The target is a Tsi6 domain-containing protein from Bacteroidota. Its binding site combines helical surfaces with neighboring loops, and mixes charged, polar and hydrophobic side chains.

Target sequence: MYTDLEDNLTKKYYHEIVGKALLQAKEEYERSPDTPMNISFYNQLLDIKKTVIDHNEVYTKDEAYKKYPMAVMITRNFVAEEANIDYANMLKDIVWGISLYPTMIEE

The binder is a 122-residue nanobody, starting from this sequence: EVQLVESGGRLVRTGGSLRLSCAASGFTDPIVRRGWFRQAPGKEREVVAAITIDDGGTWHADSVKGRFTISRDNAKNTVYLQMNSLKPEDTAVYYCAATTVSGPRGRLRDYWGQGTQVTVSS

The two are predicted to dock like this:
């Protein structure tokens, strides 16, 4: 069962859920490459890892949701066979956490 | 109180047809998805079909594509599963499901009905 980011608001856990989401997004893209949402989610997650985690770029809440629409997209397009609600909530938490990441404690 | 009530499951012959219904009531959070899952004896529950409430987009599992159709009656807050060309491997308990969204993070939550038995005889 997925543990909400709000309940473990640390950089270590944020890195963990981004890593897990990247693995799943890659698998879903490879399974169904013709689904535009699958490549979009994978690319957004890669960009979040690069910008937020690796380069420590800082975003406001509004900037994060504009740049990374996957949190809204997964809600509207939650009809695919990847109906794992834990994955969907994980993606939403990843975007929600972007603006908080600079202030998260390490562990 | 949140309720999802399935109906329509019964015994049918191979090649037959059946329509399942699921009425939703008592939801205070917005529903973003309705769907049908099934669980055969000794197997894990699997998604059969889903419909997005926002735009009415549908999805069907490959095993049922072309045979099963999910639909919605907005006026009755009810979803249906039309099941055609039934096979013995379609025998399962069929559950309807609804997914809500709530809070500023857009937290998703699943709700399940009690299930309705569909049995397809050879």
């Amino acid at each position: 069962m997925y543990t909400d980011l709000e309940d473990n608001l640390t950089k270590k856990y944020y890195h963990e859920i981004v890593g897990k989401a990247l693995l799943q997004a890659k698998e879903e893209y490879e399974r169904s490459p013709d689904t535009p949402m699958n490549i979009s989610f994978y690319n957004q997650l890669l960009d979040i890892k690069k910008t937020v985690i690796d380069h420590n770029e800082v975003y406001t809440k509004d900037e994060a949701y504009k740049k990374y629409p996957m949190a809204v997209m997964i809600t509207r397009n939650f009809v695919a066979e990847e109906a794992n609600i834990d994955y969907a909530n994980m993606l939403k938490d990843i975007v929600w956490g972007i603006s908080l990441y600079p202030t998260m404690i390490e562990e | 109180e949140v309720q999802l009530v399935e109906s329509g499951g019964r015994l049918v012959r191979t090649g037959g047809s059946l329509r399942l219904s699921c009425a939703a009531s008592g939801f205070t959070d917005p529903i973003v998805r309705r769907g049908w899952f099934r669980q055969a004896p000794g197997k894990e529950r699997e998604v059969v079909a889903a419909i997005t409430i926002d735009d009415g987009g549908t999805w069907h599992a490959d095993s049922v594509k072309g045979r099963f159709t999910i639909s919605r009656d907005n006026a009755k807050n009810t979803v249906y599963l039309q099941m055609n060309s039934l096979k013995p491997e379609d025998t399962a308990v069929y559950y309807c499901a609804a997914t809500t969204v709530s809070g500023p993070r857009g937290r998703l939550r699943d709700y399940w009905g009690q299930g309705t038995q569909v049995t397809v005889s050879s």

Every structure and outcome here is computed rather than measured. Numbering runs sequentially along each chain, not by an antibody scheme. Each round makes replacements in the template, the best binder so far, whose binding loops are CDR1, CDR2 and CDR3.

Round 1. What happens to affinity with tyrosine in place of Val32, tryptophan in place of Arg33, serine in place of Gly57 and proline in place of Arg105? In CDR1, Arg33 rests on target Phe78. In CDR3, Arg105 forms salt bridges with target Asp4, Glu6 and Asp93 and lies against Trp96. The others make no steady contact.

Result: Predicted affinity falls. No reliable pose emerges, so the cause cannot be traced.

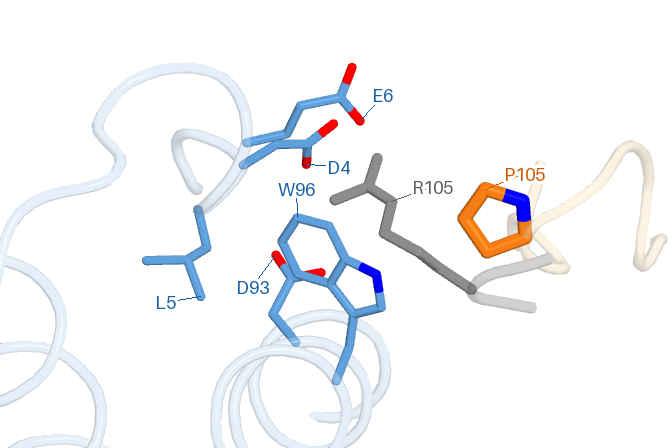
Proline (orange) in place of Arg105 (gray), overlaid on the template's pose near target Asp4, Glu6, Asp93 and Trp96 (blue). The close-ups each come from a single predicted structure, whose polar contacts are dashed; the discussion ignores those that don't recur across predictions.

Round 2. Should I prioritize lysine in place of Arg33, phenylalanine in place of Arg107, and glutamate in place of both Leu108 and Asp110? Arg33 touches target Phe78. In CDR3, Arg107 meets target Asp4 and Asn89, Leu108 meets target Ile85, Asn89 and Lys92, and Asp110 also touches that isoleucine.

Result: No, predicted binding falls. The pose is uncertain, though putting a charge where leucine packed may contribute.

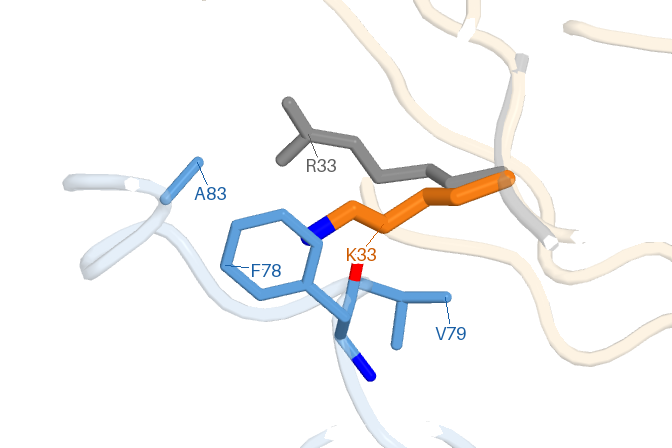
Lysine in place of Arg33, overlaid on the template's pose near target Phe78 and Val79.

Round 3. How does serine in place of Arg105 compare with the template? The arginine pairs with target Asp4, Glu6 and Asp93 and touches Trp96.

Result: It outperforms the template in prediction and is carried forward. Ser105 hydrogen-bonds to target Asp93 and still touches Trp96. The pose shifts: binder Pro104 settles against target Glu6 and Trp96, and binder Arg33 bonds to target Thr75's backbone. A small side chain may allow a fit worth more than salt bridges, which compete with water.

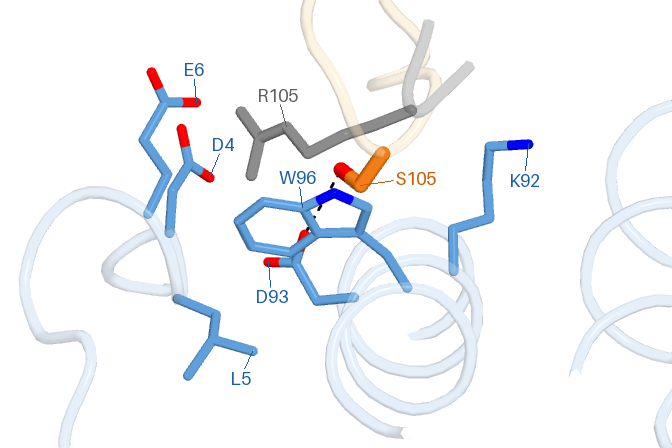
Serine in place of Arg105, near target Asp4, Glu6, Asp93 and Trp96.

Round 4. What happens with tryptophan in place of Arg33 and phenylalanine in place of Leu108? Arg33 contacts target Thr75 and Phe78, while Leu108 nestles among target Thr75, Ile85 and Lys92.

Result: Predicted affinity falls sharply, with no dependable pose. Either bulky ring might crowd the interface.

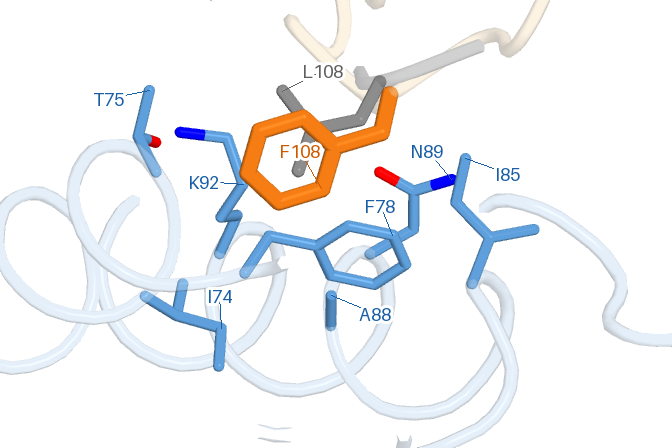
Phenylalanine in place of Leu108, overlaid on the template's pose near target Thr75, Ile85 and Lys92.

Round 5. Should I prioritize asparagine in place of Thr52, valine in place of Thr99, alanine in place of Gly106 and histidine in place of Arg107? Thr52, in CDR2, grazes target Arg76. In CDR3, Thr99 has no steady partner, Gly106's backbone bonds to target Lys92, and Arg107 pairs with target Asp4 and touches Asn89.

Result: Yes, predicted binding rises, and this becomes the template. His107 hydrogen-bonds to target Asp93 and the Asn89 backbone, and Val99 reaches target Phe78 and Ala80. Asn52 and Ala106 behave like their predecessors, while binder Phe37 picks up target Val79 and Glu81. Both hydrogen bonding and hydrophobic packing may help, but no replacement can be credited alone.

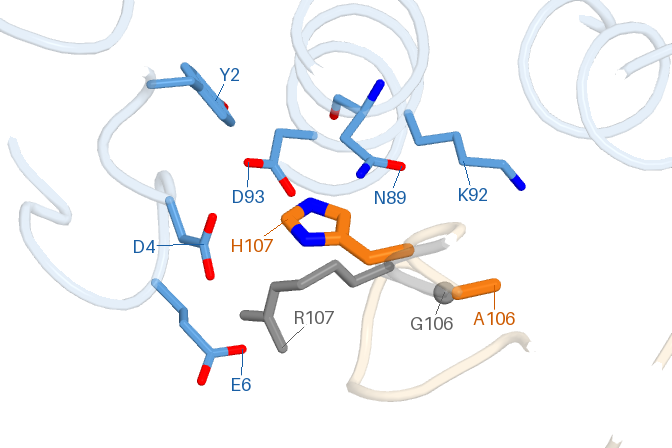
Histidine in place of Arg107 and alanine in place of Gly106, near target Asp4, Asn89, Lys92 and Asp93.

Round 6. How does the binder compare with phenylalanine in place of Leu108 and lysine in place of Arg109? Leu108 lies against target Phe78, Ile85 and Lys92, and Arg109 only brushes that isoleucine.

Result: It falls short in predicted affinity. Phe108 trades target Phe78 and Ile85 for Ile74 and Ala88, and Lys109 has no steady partner. Framework contacts with target Val79 and Glu81 are lost, suggesting that the ring seats the binder less well.

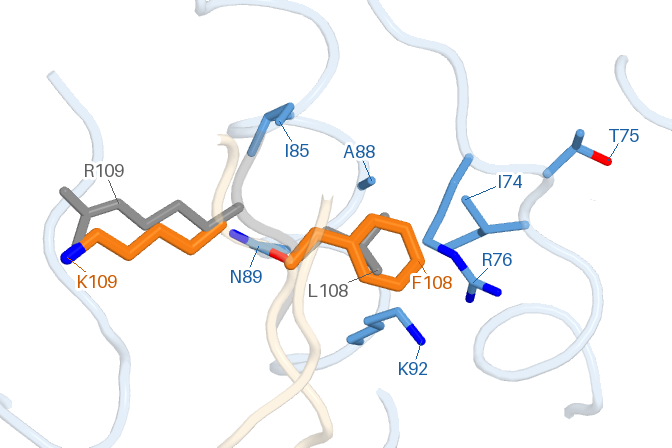
Phenylalanine in place of Leu108 and lysine in place of Arg109, near target Ile74, Ile85 and Ala88.

Round 7. What happens with alanine in place of Pro104, threonine in place of Ser105, arginine in place of His107 and glycine in place of Leu108? The first pair covers target Trp96, Ser105 and His107 bond to target Asp93, and Leu108 touches target Phe78, Ile85 and Lys92.

Result: Predicted affinity drops steeply, and the pose is unresolved. Losing proline and gaining glycine could loosen CDR3 while removing packing surface.

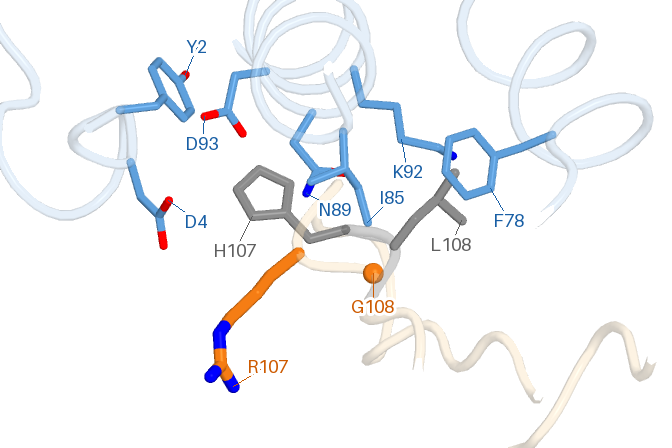
Arginine in place of His107 and glycine in place of Leu108, overlaid on the template's pose near target Ile85, Asn89 and Asp93.

Round 8. Should I prioritize valine in place of Gly57, glycine in place of Ala106, arginine in place of His107 and serine in place of Asp110? Gly57 has no steady partner, Ala106 bonds to target Lys92, His107 to target Asn89 and Asp93, and Asp110 touches target Ala80 and Ile85.

Result: No particular reason to; predicted binding is about the same, and the template stays. Arg107 gives up histidine's hydrogen bonds for a salt bridge to target Asp4, perhaps compensating. Gly106 keeps the backbone bond, Ser110 retains target Ala80, and Val57 remains unengaged.

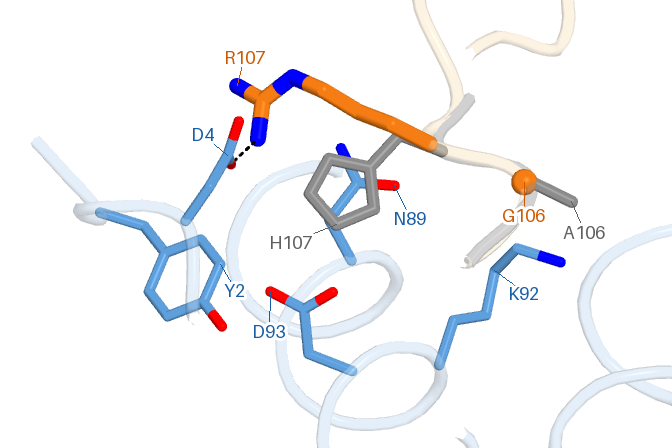
Arginine in place of His107 and glycine in place of Ala106, near target Asp4, Asn89 and Lys92.

Round 9. How does a variant with leucine in place of Val99 and alanine in place of Asp110 compare? Val99 touches target Phe78 and Ala80, and Asp110 touches target Ala80 and Ile85.

Result: It is predicted to outperform the template and takes over. Leu99 rests on target Phe78, and Ala110 grazes target Ile85. Binder Asn52 and Leu108 gain packing against target Arg76 and Thr75 respectively, although framework contacts with target Glu81 go. A larger hydrophobic side chain, or less charge beside a nonpolar patch, may explain the gain.

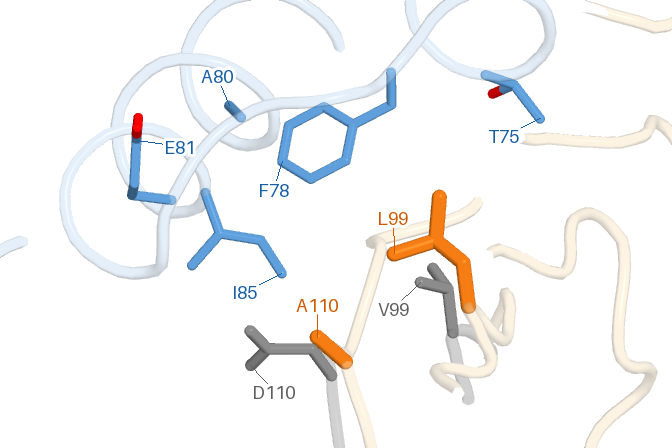
Leucine in place of Val99 and alanine in place of Asp110, near target Phe78, Ala80 and Ile85.

Round 10. What happens with threonine in place of Asn52, proline in place of Asp55, valine in place of Leu99 and leucine in place of Pro104? Asn52 and Asp55 hold target Arg76, Leu99 touches target Phe78, and Pro104 meets target Glu6 and Trp96.

Result: Predicted affinity falls sharply. Thr52 only brushes target Arg76, Pro55 and Val99 lack steady contacts, and Leu104 keeps only target Trp96. Binder Asp54 also loses its salt bridge, so a weakened hold on target Arg76 probably contributes.

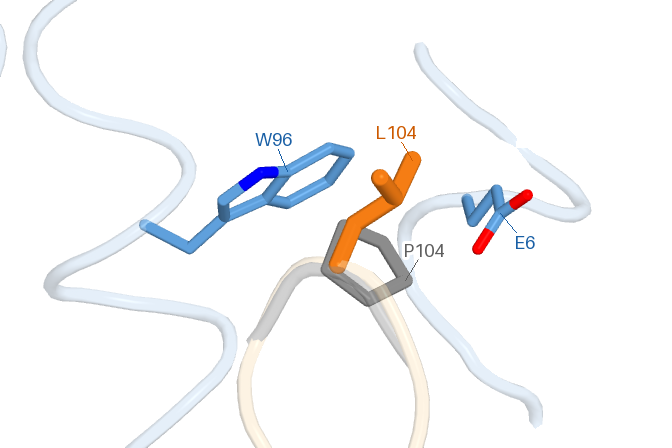
Leucine in place of Pro104, near target Glu6 and Trp96.

Round 11. Should I prioritize threonine in place of His107 and glutamine in place of Leu108? His107 bonds to target Asp93 and touches Asp4 and Asn89, while Leu108 sits among target Thr75, Phe78, Ile85 and Lys92.

Result: No, predicted binding is far weaker. The pose shifts, and both residues retain only target Asn89, Gln108 through its backbone. A polar amide is probably a poor substitute for leucine here, though threonine may share the blame.

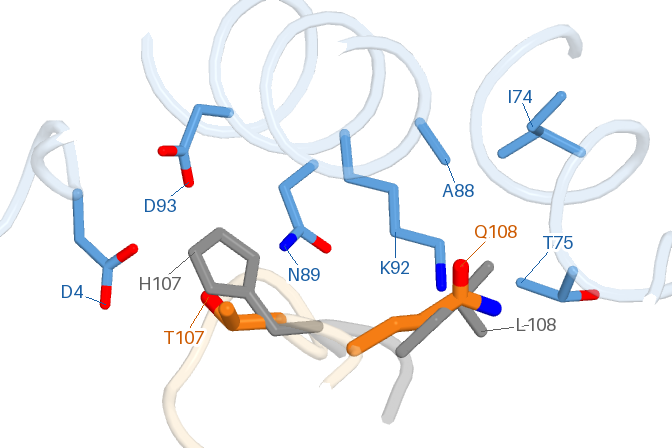
Glutamine in place of Leu108 and threonine in place of His107, near target Thr75, Asn89 and Asp93.

Round 12. How does threonine in place of Asp54 compare? This CDR2 aspartate forms a salt bridge with target Arg76.

Result: It falls short of the template in prediction. Thr54 makes no steady contact, and binder Asn52 also lets go of target Arg76. The negative charge seems to hold that arginine where neighbors can engage it.

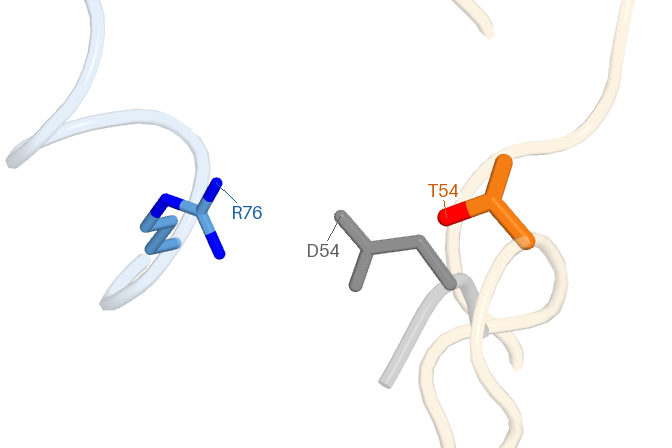
Threonine in place of Asp54, near target Arg76.

Round 13. What happens with tryptophan in place of Arg33? The arginine hydrogen-bonds to the backbone of target Arg76 and Phe78 and lies along Arg76 and Asn77.

Result: Predicted affinity falls. Trp33 touches target Val79 instead, and binder Asn52 and Asp54 lose target Arg76. A rigid ring apparently cannot reproduce the bonds of arginine's flexible, donor-rich side chain.

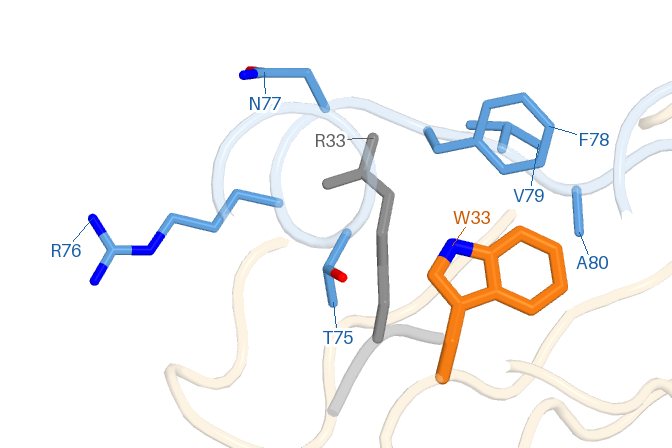
Tryptophan in place of Arg33, near target Arg76, Asn77, Phe78 and Val79.

Round 14. Should I prioritize tyrosine in place of Arg33, serine in place of Asn52, glutamate in place of Asp54 and histidine in place of Leu108? The first three surround target Arg76, and Leu108 touches target Thr75, Phe78, Ile85 and Lys92.

Result: No, predicted binding drops greatly. Tyr33 bonds to target Thr75's backbone and His108 to target Glu81 and Lys92, but Ser52 and Glu54 disengage and binder Asp55 loses its salt bridge. The new bonds seemingly cannot offset releasing target Arg76.

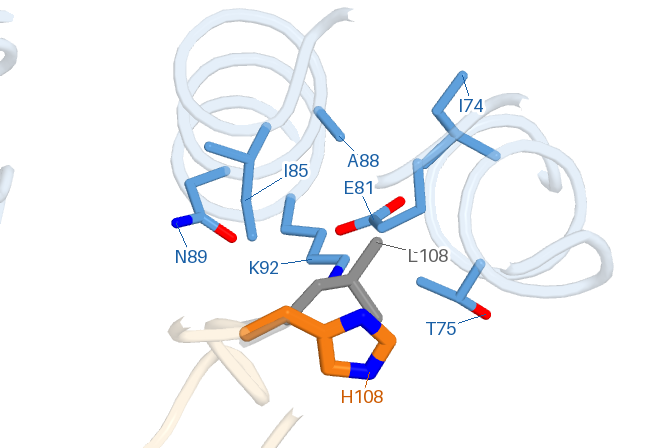
Histidine in place of Leu108, near target Thr75, Glu81, Ile85 and Lys92.

Round 15. How does a variant with valine in place of Arg33 and tyrosine in place of Ser105 compare? Arg33 bonds to the target backbone at Arg76 and Phe78, and Ser105 to target Asp93 beside Trp96.

Result: It falls far short in prediction, without a trustworthy pose. Valine's side chain cannot hydrogen-bond and tyrosine may be too large; either could matter.

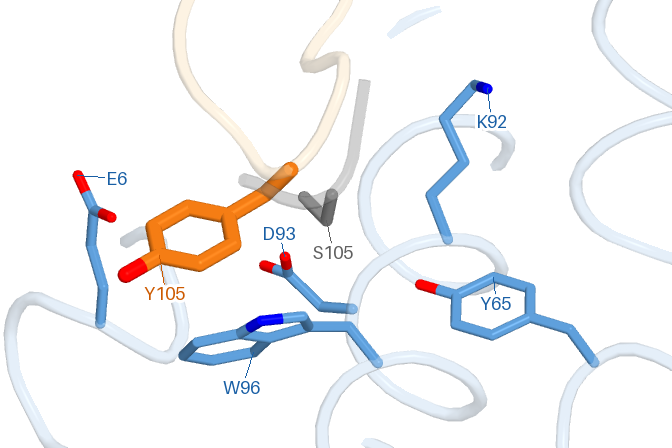
Tyrosine in place of Ser105, near target Tyr65, Asp93 and Trp96.

Round 16. What happens with threonine in place of Asn52, isoleucine in place of Leu99, glycine in place of Ala106 and arginine in place of His107? Their target partners include Arg76, Phe78, Lys92 and Asp93, respectively.

Result: Predicted affinity falls. Thr52 loses the bond to target Arg76, Ile99 touches target Phe78 and Ala80, Gly106 keeps its backbone bond, and Arg107 pairs with target Asp4. The last two replacements were tolerated in round 8, which points tentatively to binder position 52 or 99.

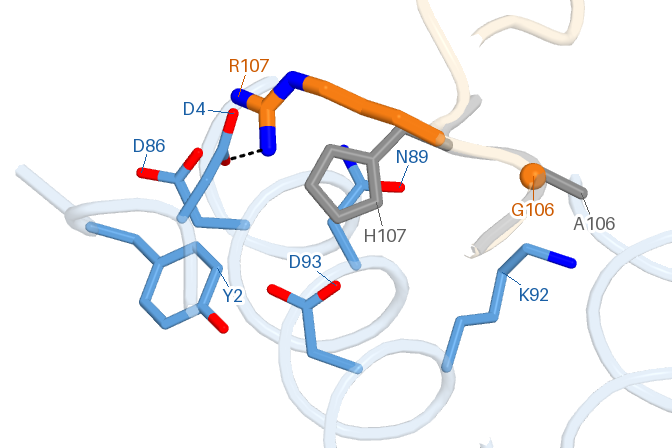
Arginine in place of His107 and glycine in place of Ala106, near target Asp4, Lys92 and Asp93.

Round 17. Should I prioritize arginine in place of Ser105 and glutamate in place of Ala106? Ser105 contacts target Asp93 and Trp96, and Ala106's backbone bonds to target Lys92.

Result: No, predicted binding falls steeply. Arg105 regains salt bridges to target Asp4, Glu6 and Asp93, and Glu106 keeps the backbone bond. However, binder Pro104 leaves target Glu6 and Trp96, and binder Leu108 leaves target Ile85. As round 3 suggested, arginine may obstruct close packing, though glutamate could also hurt.

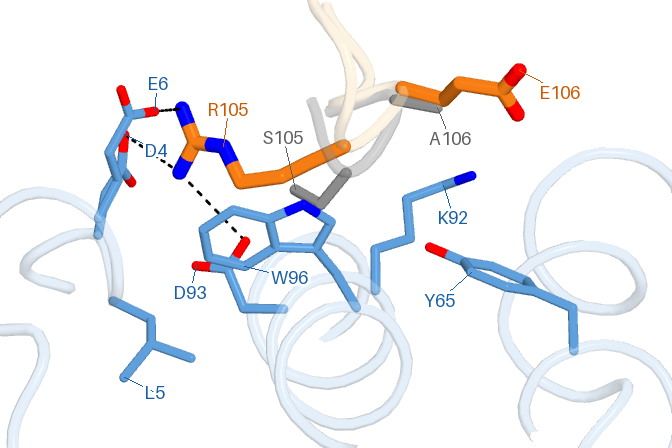
Arginine in place of Ser105 and glutamate in place of Ala106, near target Glu6, Lys92, Asp93 and Trp96.

Round 18. How does valine in place of His107 compare? The histidine touches target Asp4 and Asn89 and hydrogen-bonds to Asp93.

Result: It falls far short in predicted affinity. Val107 keeps target Asp4 and Asn89 but loses Asp93. Binder Arg109 gains a salt bridge to target Asp4, while contacts around target Arg76 thin out. This position probably needs a polar link to a target aspartate, which histidine and arginine both supply.

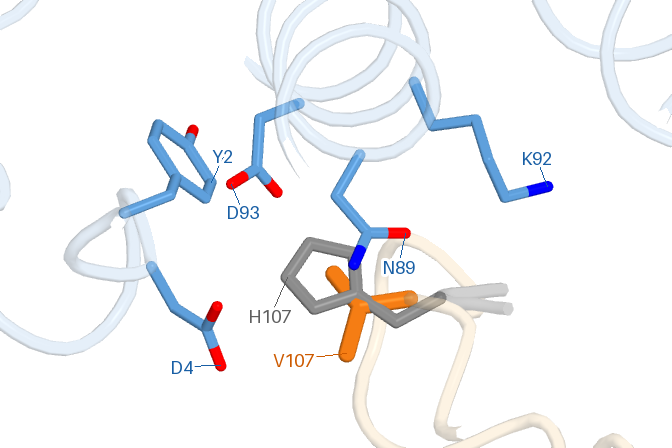
Valine in place of His107, near target Asp4, Asn89 and Asp93.

The best design is the round 9 template, predicted to bind far better than the start. It carries Asn52, Leu99, Ser105, Ala106, His107 and Ala110.

Final sequence: EVQLVESGGRLVRTGGSLRLSCAASGFTDPIVRRGWFRQAPGKEREVVAAINIDDGGTWHADSVKGRFTISRDNAKNTVYLQMNSLKPEDTAVYYCAALTVSGPSAHLRAYWGQGTQVTVSS

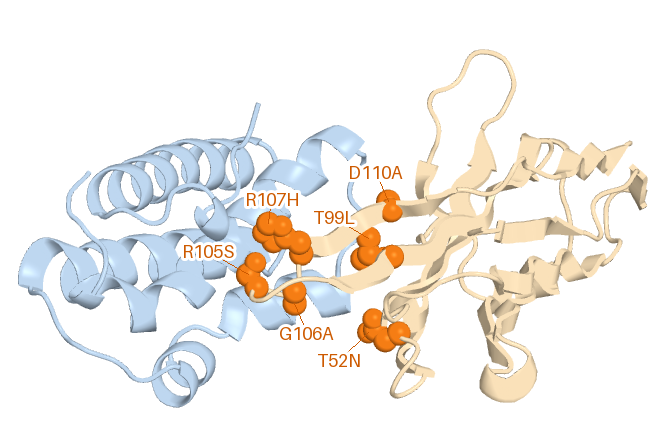
The final complex, with the target pale blue, the binder pale orange and side chains that differ from the start as orange spheres.

What does this target want? Around its Arg76, the predictions favor a polar network: binder Arg33 and Asn52 bonding to the target backbone, with binder Asp54 and Asp55 supplying negative charge. Tryptophan at 33 and threonine at 54 each weaken predicted binding on their own.

At target Phe78 and Ile85, they favor aliphatic side chains, with binder Leu99 against the ring and Leu108 spanning both, though these positions were only changed alongside others. Near target Asp93 and Trp96, they favor a compact CDR3, with Pro104 for packing, and small Ser105 and polar His107 for hydrogen bonds. Binder position 106 works through its backbone and appears to accept alanine or glycine.

In the binder, the predictions argue against bulk at 105, valine at 107, and aromatic, polar or absent side chains at 108. They also discourage adding salt bridges at the expense of neighboring packing.